Biochemist: The target is a thioredoxin-like fold domain-containing protein from a Clostridiales bacterium.

Target sequence: MSNITLYHFEGCPACGHAKEWIKELYQEKPELKDAKVELVDVHKTPNFKAPAPFYYVPTFFVDGKKVLEGAVTKEKVEEILRQGLNA

Starting nanobody, numbered sequentially: EVQLVESGGGVVQPGGSLRLSCAASGFTIHYYSSYWYRQAAGIERELIARITEEGITDRVDSVKGRFTISRDNSENTMYLQMNSLRAEDTGLYYCAKWALAPNGSFRYIWGQGTLVTVSS

Co-folded model of the target and the binder:
Amino acid sequence: MSNITLYHFEGCPACGHAKEWIKELYQEKPELKDAKVELVDVHKTPNFKAPAPFYYVPTFFVDGKKVLEGAVTKEKVEEILRQGLNA
Amino acid sequence: EVQLVESGGGVVQPGGSLRLSCAASGFTIHYYSSYWYRQAAGIERELIARITEEGITDRVDSVKGRFTISRDNSENTMYLQMNSLRAEDTGLYYCAKWALAPNGSFRYIWGQGTLVTVSS
Repeated sequence: MSNITLYHFEGCPACGHAKEWIKELYQEKPELKDAKVELVDVHKTPNFKAPAPFYYVPTFFVDGKKVLEGAVTKEKVEEILRQGLNA
Repeated sequence: EVQLVESGGGVVQPGGSLRLSCAASGFTIHYYSSYWYRQAAGIERELIARITEEGITDRVDSVKGRFTISRDNSENTMYLQMNSLRAEDTGLYYCAKWALAPNGSFRYIWGQGTLVTVSS
């Protein structure tokens, strides 16, 4: 099982879209539910230690590698979840 | 158009005090958390203080009791009051914040920094 981490905060519109797309994809494609996503709120955890630098939220890491930063689409979120399953 | 500008740095003797300012433009300083960082020569920038939207503050142990973070919402400005300064406090001081980008993401921004030199 791969470690997927989403760096975000509440009130960030693009972060909200990413979280909603995860929920939608789990409902539409139940096999994706095995790809668990850890949420890290950058305001609630200001001393977080990410595996690599990032300067936008939302930002996804899979197994310590940054795979998407800033701009997200539902298609890219699905790719990330499937990447988590194939590990 | 979003900008943070630090000021108030200078040369001061050990035991002295300085007040740094962080003026925000293009956004409102008190929405979400705002941060102060410092960077000594040859070292990675370190978080030293935070103020939340609600006004709750945190500081790292090395500055507890000496530094106070505050803000003035009417001036859209955040402050760092530094007392009992030590030589190891020498460095470039940055304020930082997550700022809204046009696509609905947030970008982490900071200013150019203001230099604090503590020397006898």

Structural biologist: All structures and binding effects here are computed predictions, not laboratory measurements.

Biochemist: With that nanobody as the template, what does Tyr32→Ile/Trp98→Val do?

Structural biologist: Predicted affinity is far lower. In the template, CDR1's Tyr32 touches target Phe9 and His43, while CDR3's Trp98 spans both, plus Val42 and Phe54 through Val57. The mutant cannot be placed reliably. Smaller side chains probably cover this aromatic patch poorly, though neither change is isolated.

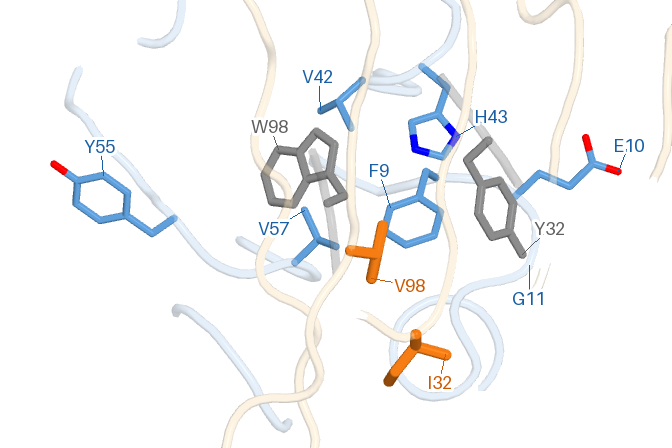
Tyr32→Ile/Trp98→Val, with old side chains gray, new ones orange, and target residues including Phe9, His43 and Tyr55 blue. Dashes in these pictures mark polar contacts in a single prediction; the description keeps to bonds found in a majority of the models.

Biochemist: And Ser105→Tyr/Tyr108→Gly, in CDR3?

Structural biologist: A large predicted loss, with no dependable pose. Ser105 originally meets target Gly70, and Tyr108 lies against target Tyr55, their backbones hydrogen-bonded. Crowding at 105 or glycine's flexibility at 108 could be responsible.

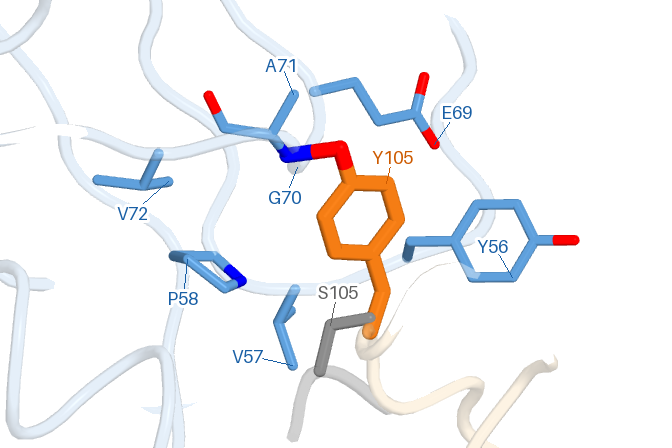
Ser105→Tyr near target Tyr56, Gly70 and Ala71.

Biochemist: What about Tyr35→Leu, in CDR1?

Structural biologist: Predicted affinity is lower, and the pose is uncertain. Tyr35 hydrogen-bonds to target His43 and touches Pro46. Leucine is shorter and lacks the hydroxyl, which may explain the drop.

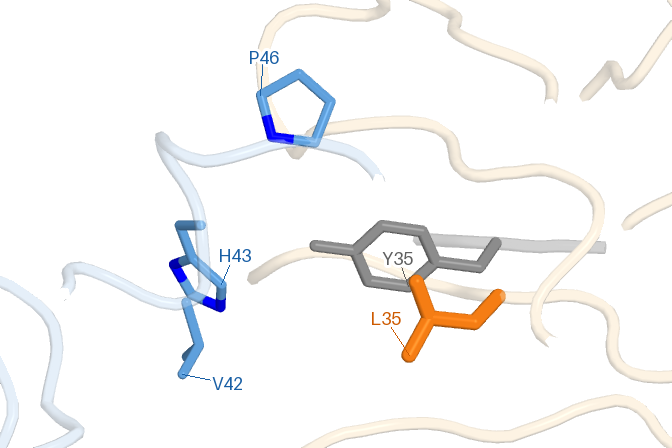
Tyr35→Leu beside target Val42, His43 and Pro46.

Biochemist: How does Trp98→Leu/Gly104→Leu fare?

Structural biologist: It brings a large predicted loss. These CDR3 changes remove the broad tryptophan ring and enlarge a glycine whose backbone bonds to target Ala14. With no trustworthy pose, their effects cannot be separated.

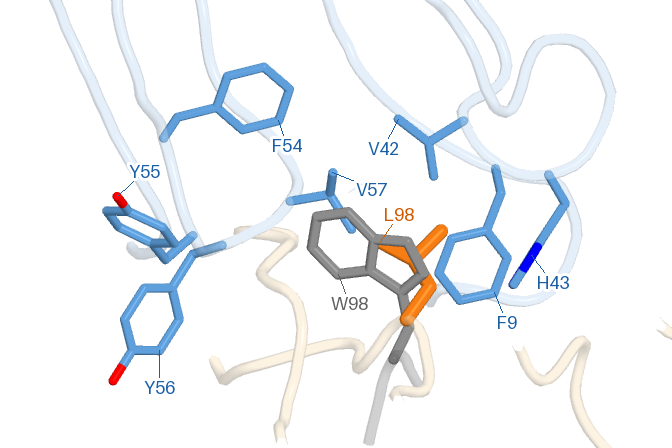
Trp98→Leu overlaid on the template's pose, among target Phe9, Val42, Tyr55 and Tyr56.

Biochemist: What happens with Phe106→Tyr, also in CDR3?

Structural biologist: Predicted affinity is higher, and this becomes the template. Tyrosine keeps the packing against target Phe9 and Cys12 and the backbone bond to Val57, but leaves Pro13. Framework Arg45 gains a backbone hydrogen bond to target Tyr55, and Leu47 reaches target Phe48, while binder Tyr32 and Ser33 lose their contacts. The added hydroxyl has no evident partner, so the benefit may reflect a shift in how the binder sits.

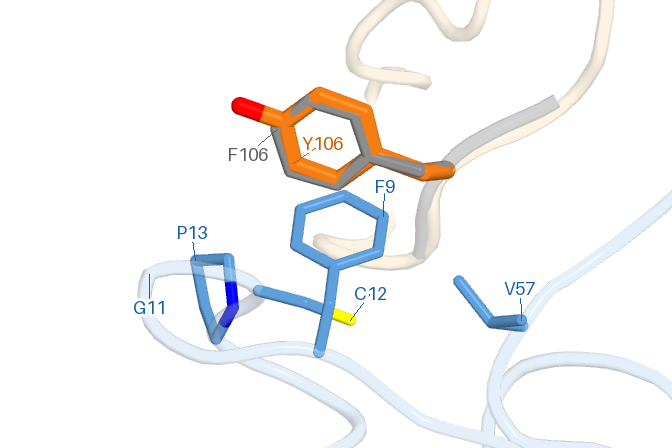
Phe106→Tyr with target Phe9, Cys12, Pro13 and Val57.

Biochemist: And Asn103→Gly/Tyr108→Leu on that template?

Structural biologist: Predicted affinity is about level, so the template stays. In CDR3, Asn103 rests on target Ala71, which glycine only grazes. Leu108 preserves both the packing and the backbone bond with target Tyr55, suggesting that a ring is dispensable at 108.

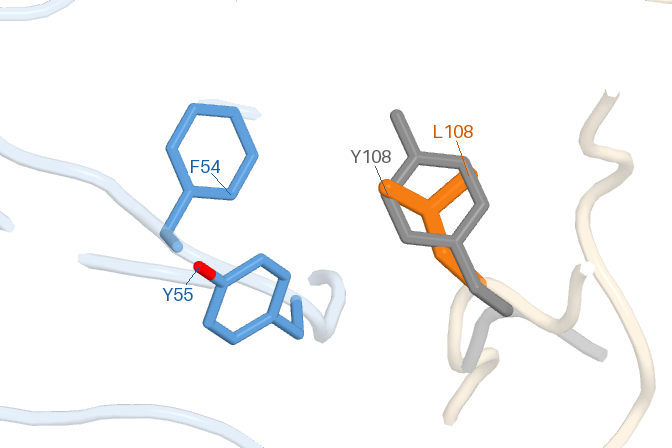
Tyr108→Leu beside target Phe54 and Tyr55.

Biochemist: What does Arg50→Ile do in CDR2?

Structural biologist: There is no clear predicted gain or loss, and arginine stays. Isoleucine gives up the hydrogen bond to target His43's backbone, keeps Pro46 and adds Phe48. Binder Ser33 now bonds to that backbone, perhaps compensating.

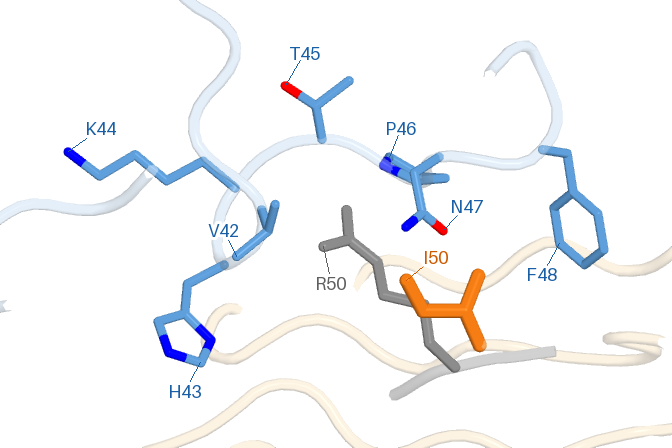
Arg50→Ile near target His43, Pro46 and Phe48.

Biochemist: How about Ser34→Thr/Glu53→Ser?

Structural biologist: A predicted gain, so both enter the template. Neither position, in CDR1 and CDR2 respectively, holds a steady contact before or after. Elsewhere, framework Glu44 and Val60 pick up target Pro53 and Phe48. The effect may be indirect, but the contacts do not show how, or which change matters.

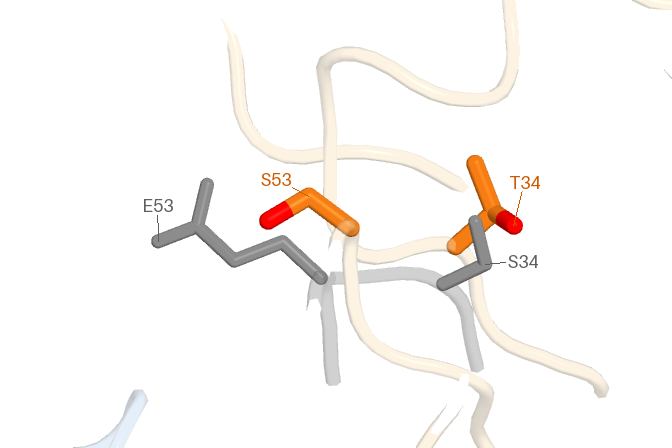
Ser34→Thr/Glu53→Ser, with no target residue close enough to draw.

Biochemist: Back in CDR3, what of Gly104→Met/Arg107→Leu?

Structural biologist: Predicted affinity is much lower. Methionine keeps the backbone bond to target Ala14 and adds Pro13, while leucine keeps arginine's contact with target Tyr56 and adds Tyr55. However, framework Tyr37 loses its packing and Arg45 its bond with target Tyr55, and Glu44 leaves target Pro53. The new loop contacts may come at the framework's expense.

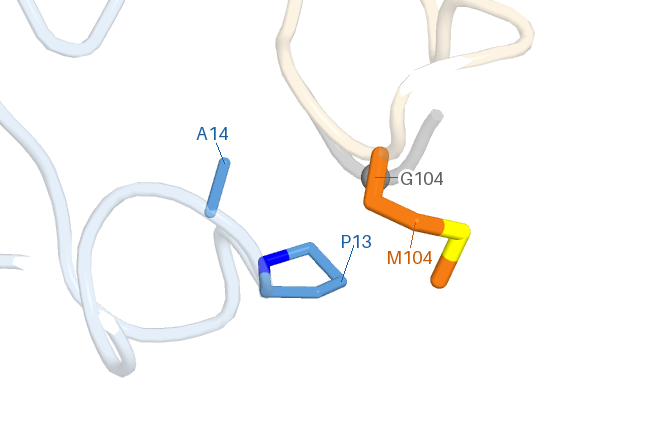
Gly104→Met beside target Pro13 and Ala14.

Biochemist: And Tyr108→Leu alone?

Structural biologist: It leaves predicted affinity essentially unchanged and is not carried forward. Leucine again reproduces tyrosine's contacts with target Tyr55. A backbone bond needs no particular side chain, and leucine apparently offers enough hydrophobic surface.

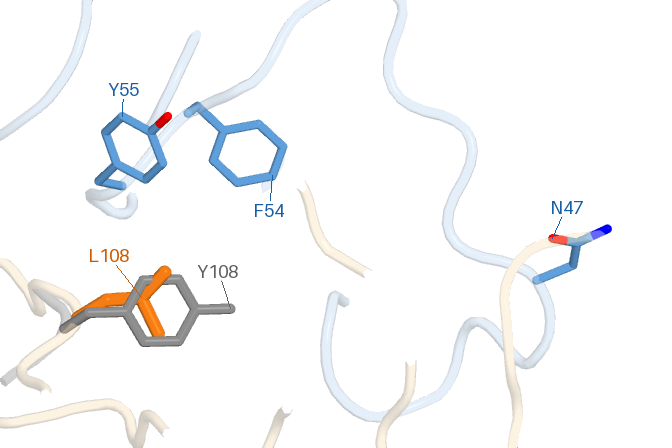
Tyr108→Leu with target Asn47, Phe54 and Tyr55.

Biochemist: What follows from Ser105→Trp?

Structural biologist: A large predicted loss. Serine sits against target Gly70 and Ala71, whereas the mutant has no convincing placement. A bulky ring probably cannot fit so close to that loop.

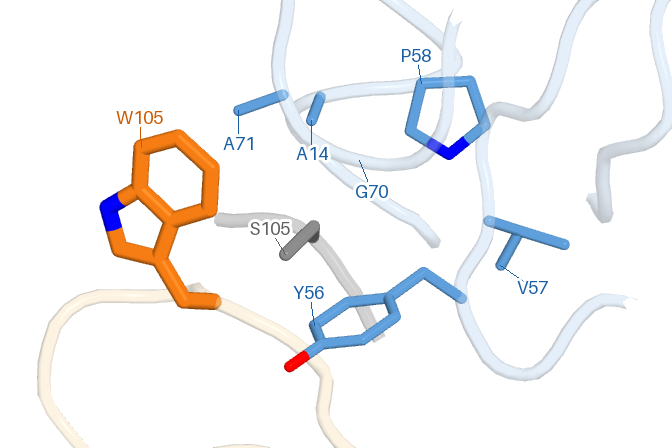
Ser105→Trp overlaid on the template's pose, near target Pro58, Gly70 and Ala71.

Biochemist: How does Arg50→Leu compare with the template?

Structural biologist: Its predicted affinity is far lower. Like isoleucine, leucine touches target Pro46 and Phe48 and forfeits the bond to His43. CDR1 gains contacts, but framework Glu44 and Arg45 disengage from target Pro53 and Tyr55. Since isoleucine is tolerated on the earlier template, losing arginine's bond is not a sufficient explanation. Side-chain shape or the different template may matter.

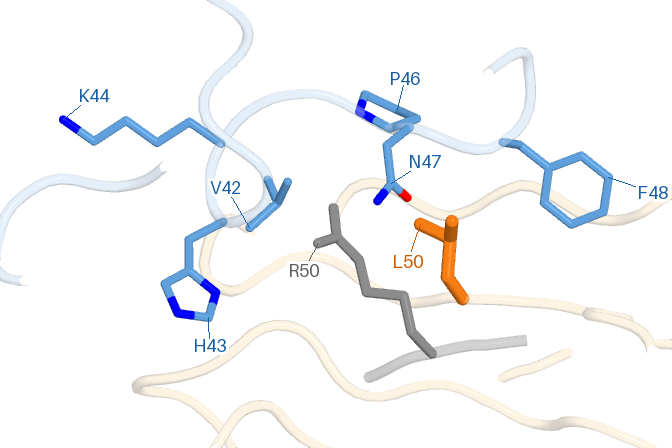
Arg50→Leu near target His43, Pro46 and Phe48.

Biochemist: And Gly104→Tyr?

Structural biologist: That gives a predicted loss. The backbone bond to target Ala14 survives, and tyrosine reaches Pro13. But binder Leu100 loses that proline, and Tyr37 and Arg45 stop packing against target Tyr55. As in the methionine mutant, bulk here may disturb the wider fit.

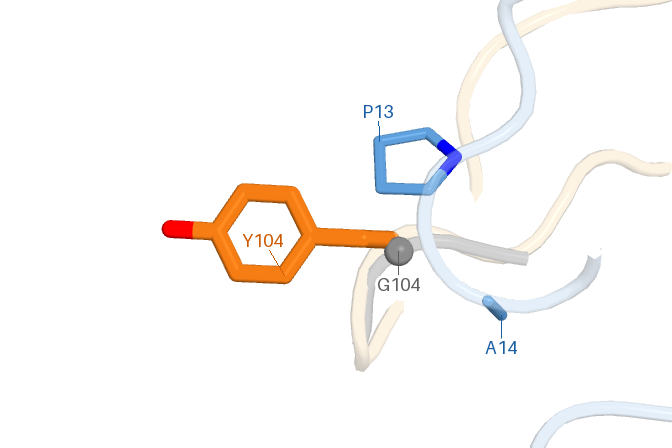
Gly104→Tyr beside target Pro13 and Ala14.

Biochemist: What about Ser105→Val?

Structural biologist: Predicted affinity barely moves, so serine stays. Valine keeps target Gly70 and trades Ala71 for Ala14, and binder Asn103 also leaves Ala71. There seems to be room for a modest side chain.

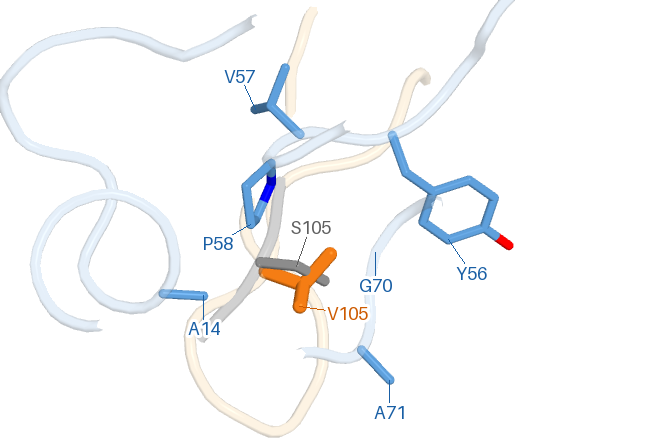
Ser105→Val among target Ala14, Gly70 and Ala71.

Biochemist: What does Ser33→His do in CDR1?

Structural biologist: It yields a predicted gain and joins the template. Serine hardly reaches target His43, whereas histidine rests against it. With other contacts unchanged, the larger ring plausibly fills a gap.

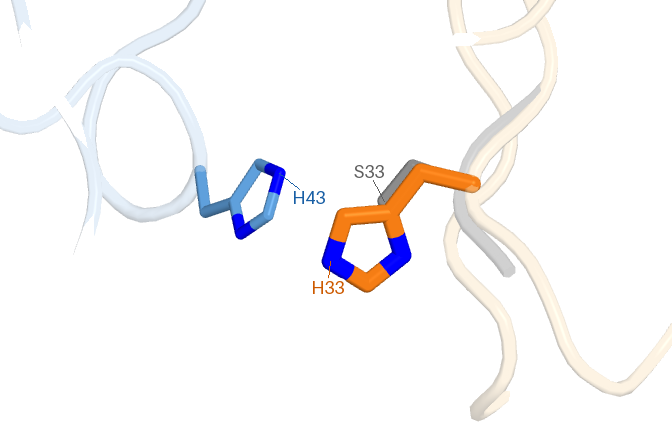
Ser33→His beside target His43.

Biochemist: And Trp98→Leu by itself?

Structural biologist: Predicted affinity is far lower, with no reliable pose. The template's tryptophan covers target Phe9, Val42, Tyr55, Tyr56 and Val57, a surface leucine is probably too small to span. That fits both double mutants that shrink this residue.

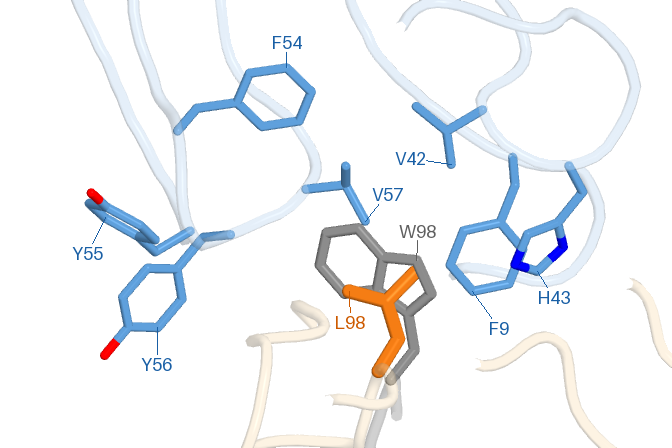
Trp98→Leu among target Phe9, Val42, Tyr55, Tyr56 and Val57.

Biochemist: Which design ranks highest overall?

Structural biologist: The one carrying Ser33→His/Ser34→Thr/Glu53→Ser/Phe106→Tyr. Its predicted affinity is far higher than the starting nanobody's, and its interface is modelled with confidence.

Its sequence: EVQLVESGGGVVQPGGSLRLSCAASGFTIHYYHTYWYRQAAGIERELIARITSEGITDRVDSVKGRFTISRDNSENTMYLQMNSLRAEDTGLYYCAKWALAPNGSYRYIWGQGTLVTVSS

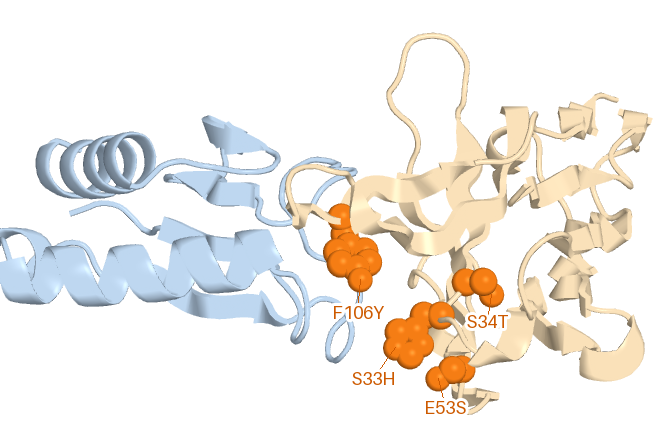
The final complex, with the target pale blue, the binder pale orange, and side chains differing from the start as orange spheres.

Biochemist: So what does this target want from a binder?

Structural biologist: The predictions favor an aromatic core in CDR3: tryptophan at 98 across target Phe9, Val42 and Tyr55 through Val57, and tyrosine at 106 against target Phe9 and Cys12. Backbone bonds from binder 104, 106 and 108 fasten the loop to target Ala14, Val57 and Tyr55. Glycine suits 104, serine or valine suits 105, and tyrosine or leucine serves at 108.

Outside that loop, they favor histidine at 33 and arginine at 50 facing target His43, with Thr34 and Ser53 as a pair. Framework contacts with target Phe48, Pro53 and Tyr55 also tend to accompany higher predicted affinity. They argue against shrinking 98, adding bulk at 104, putting a large ring at 105, or using leucine at 35 or 50.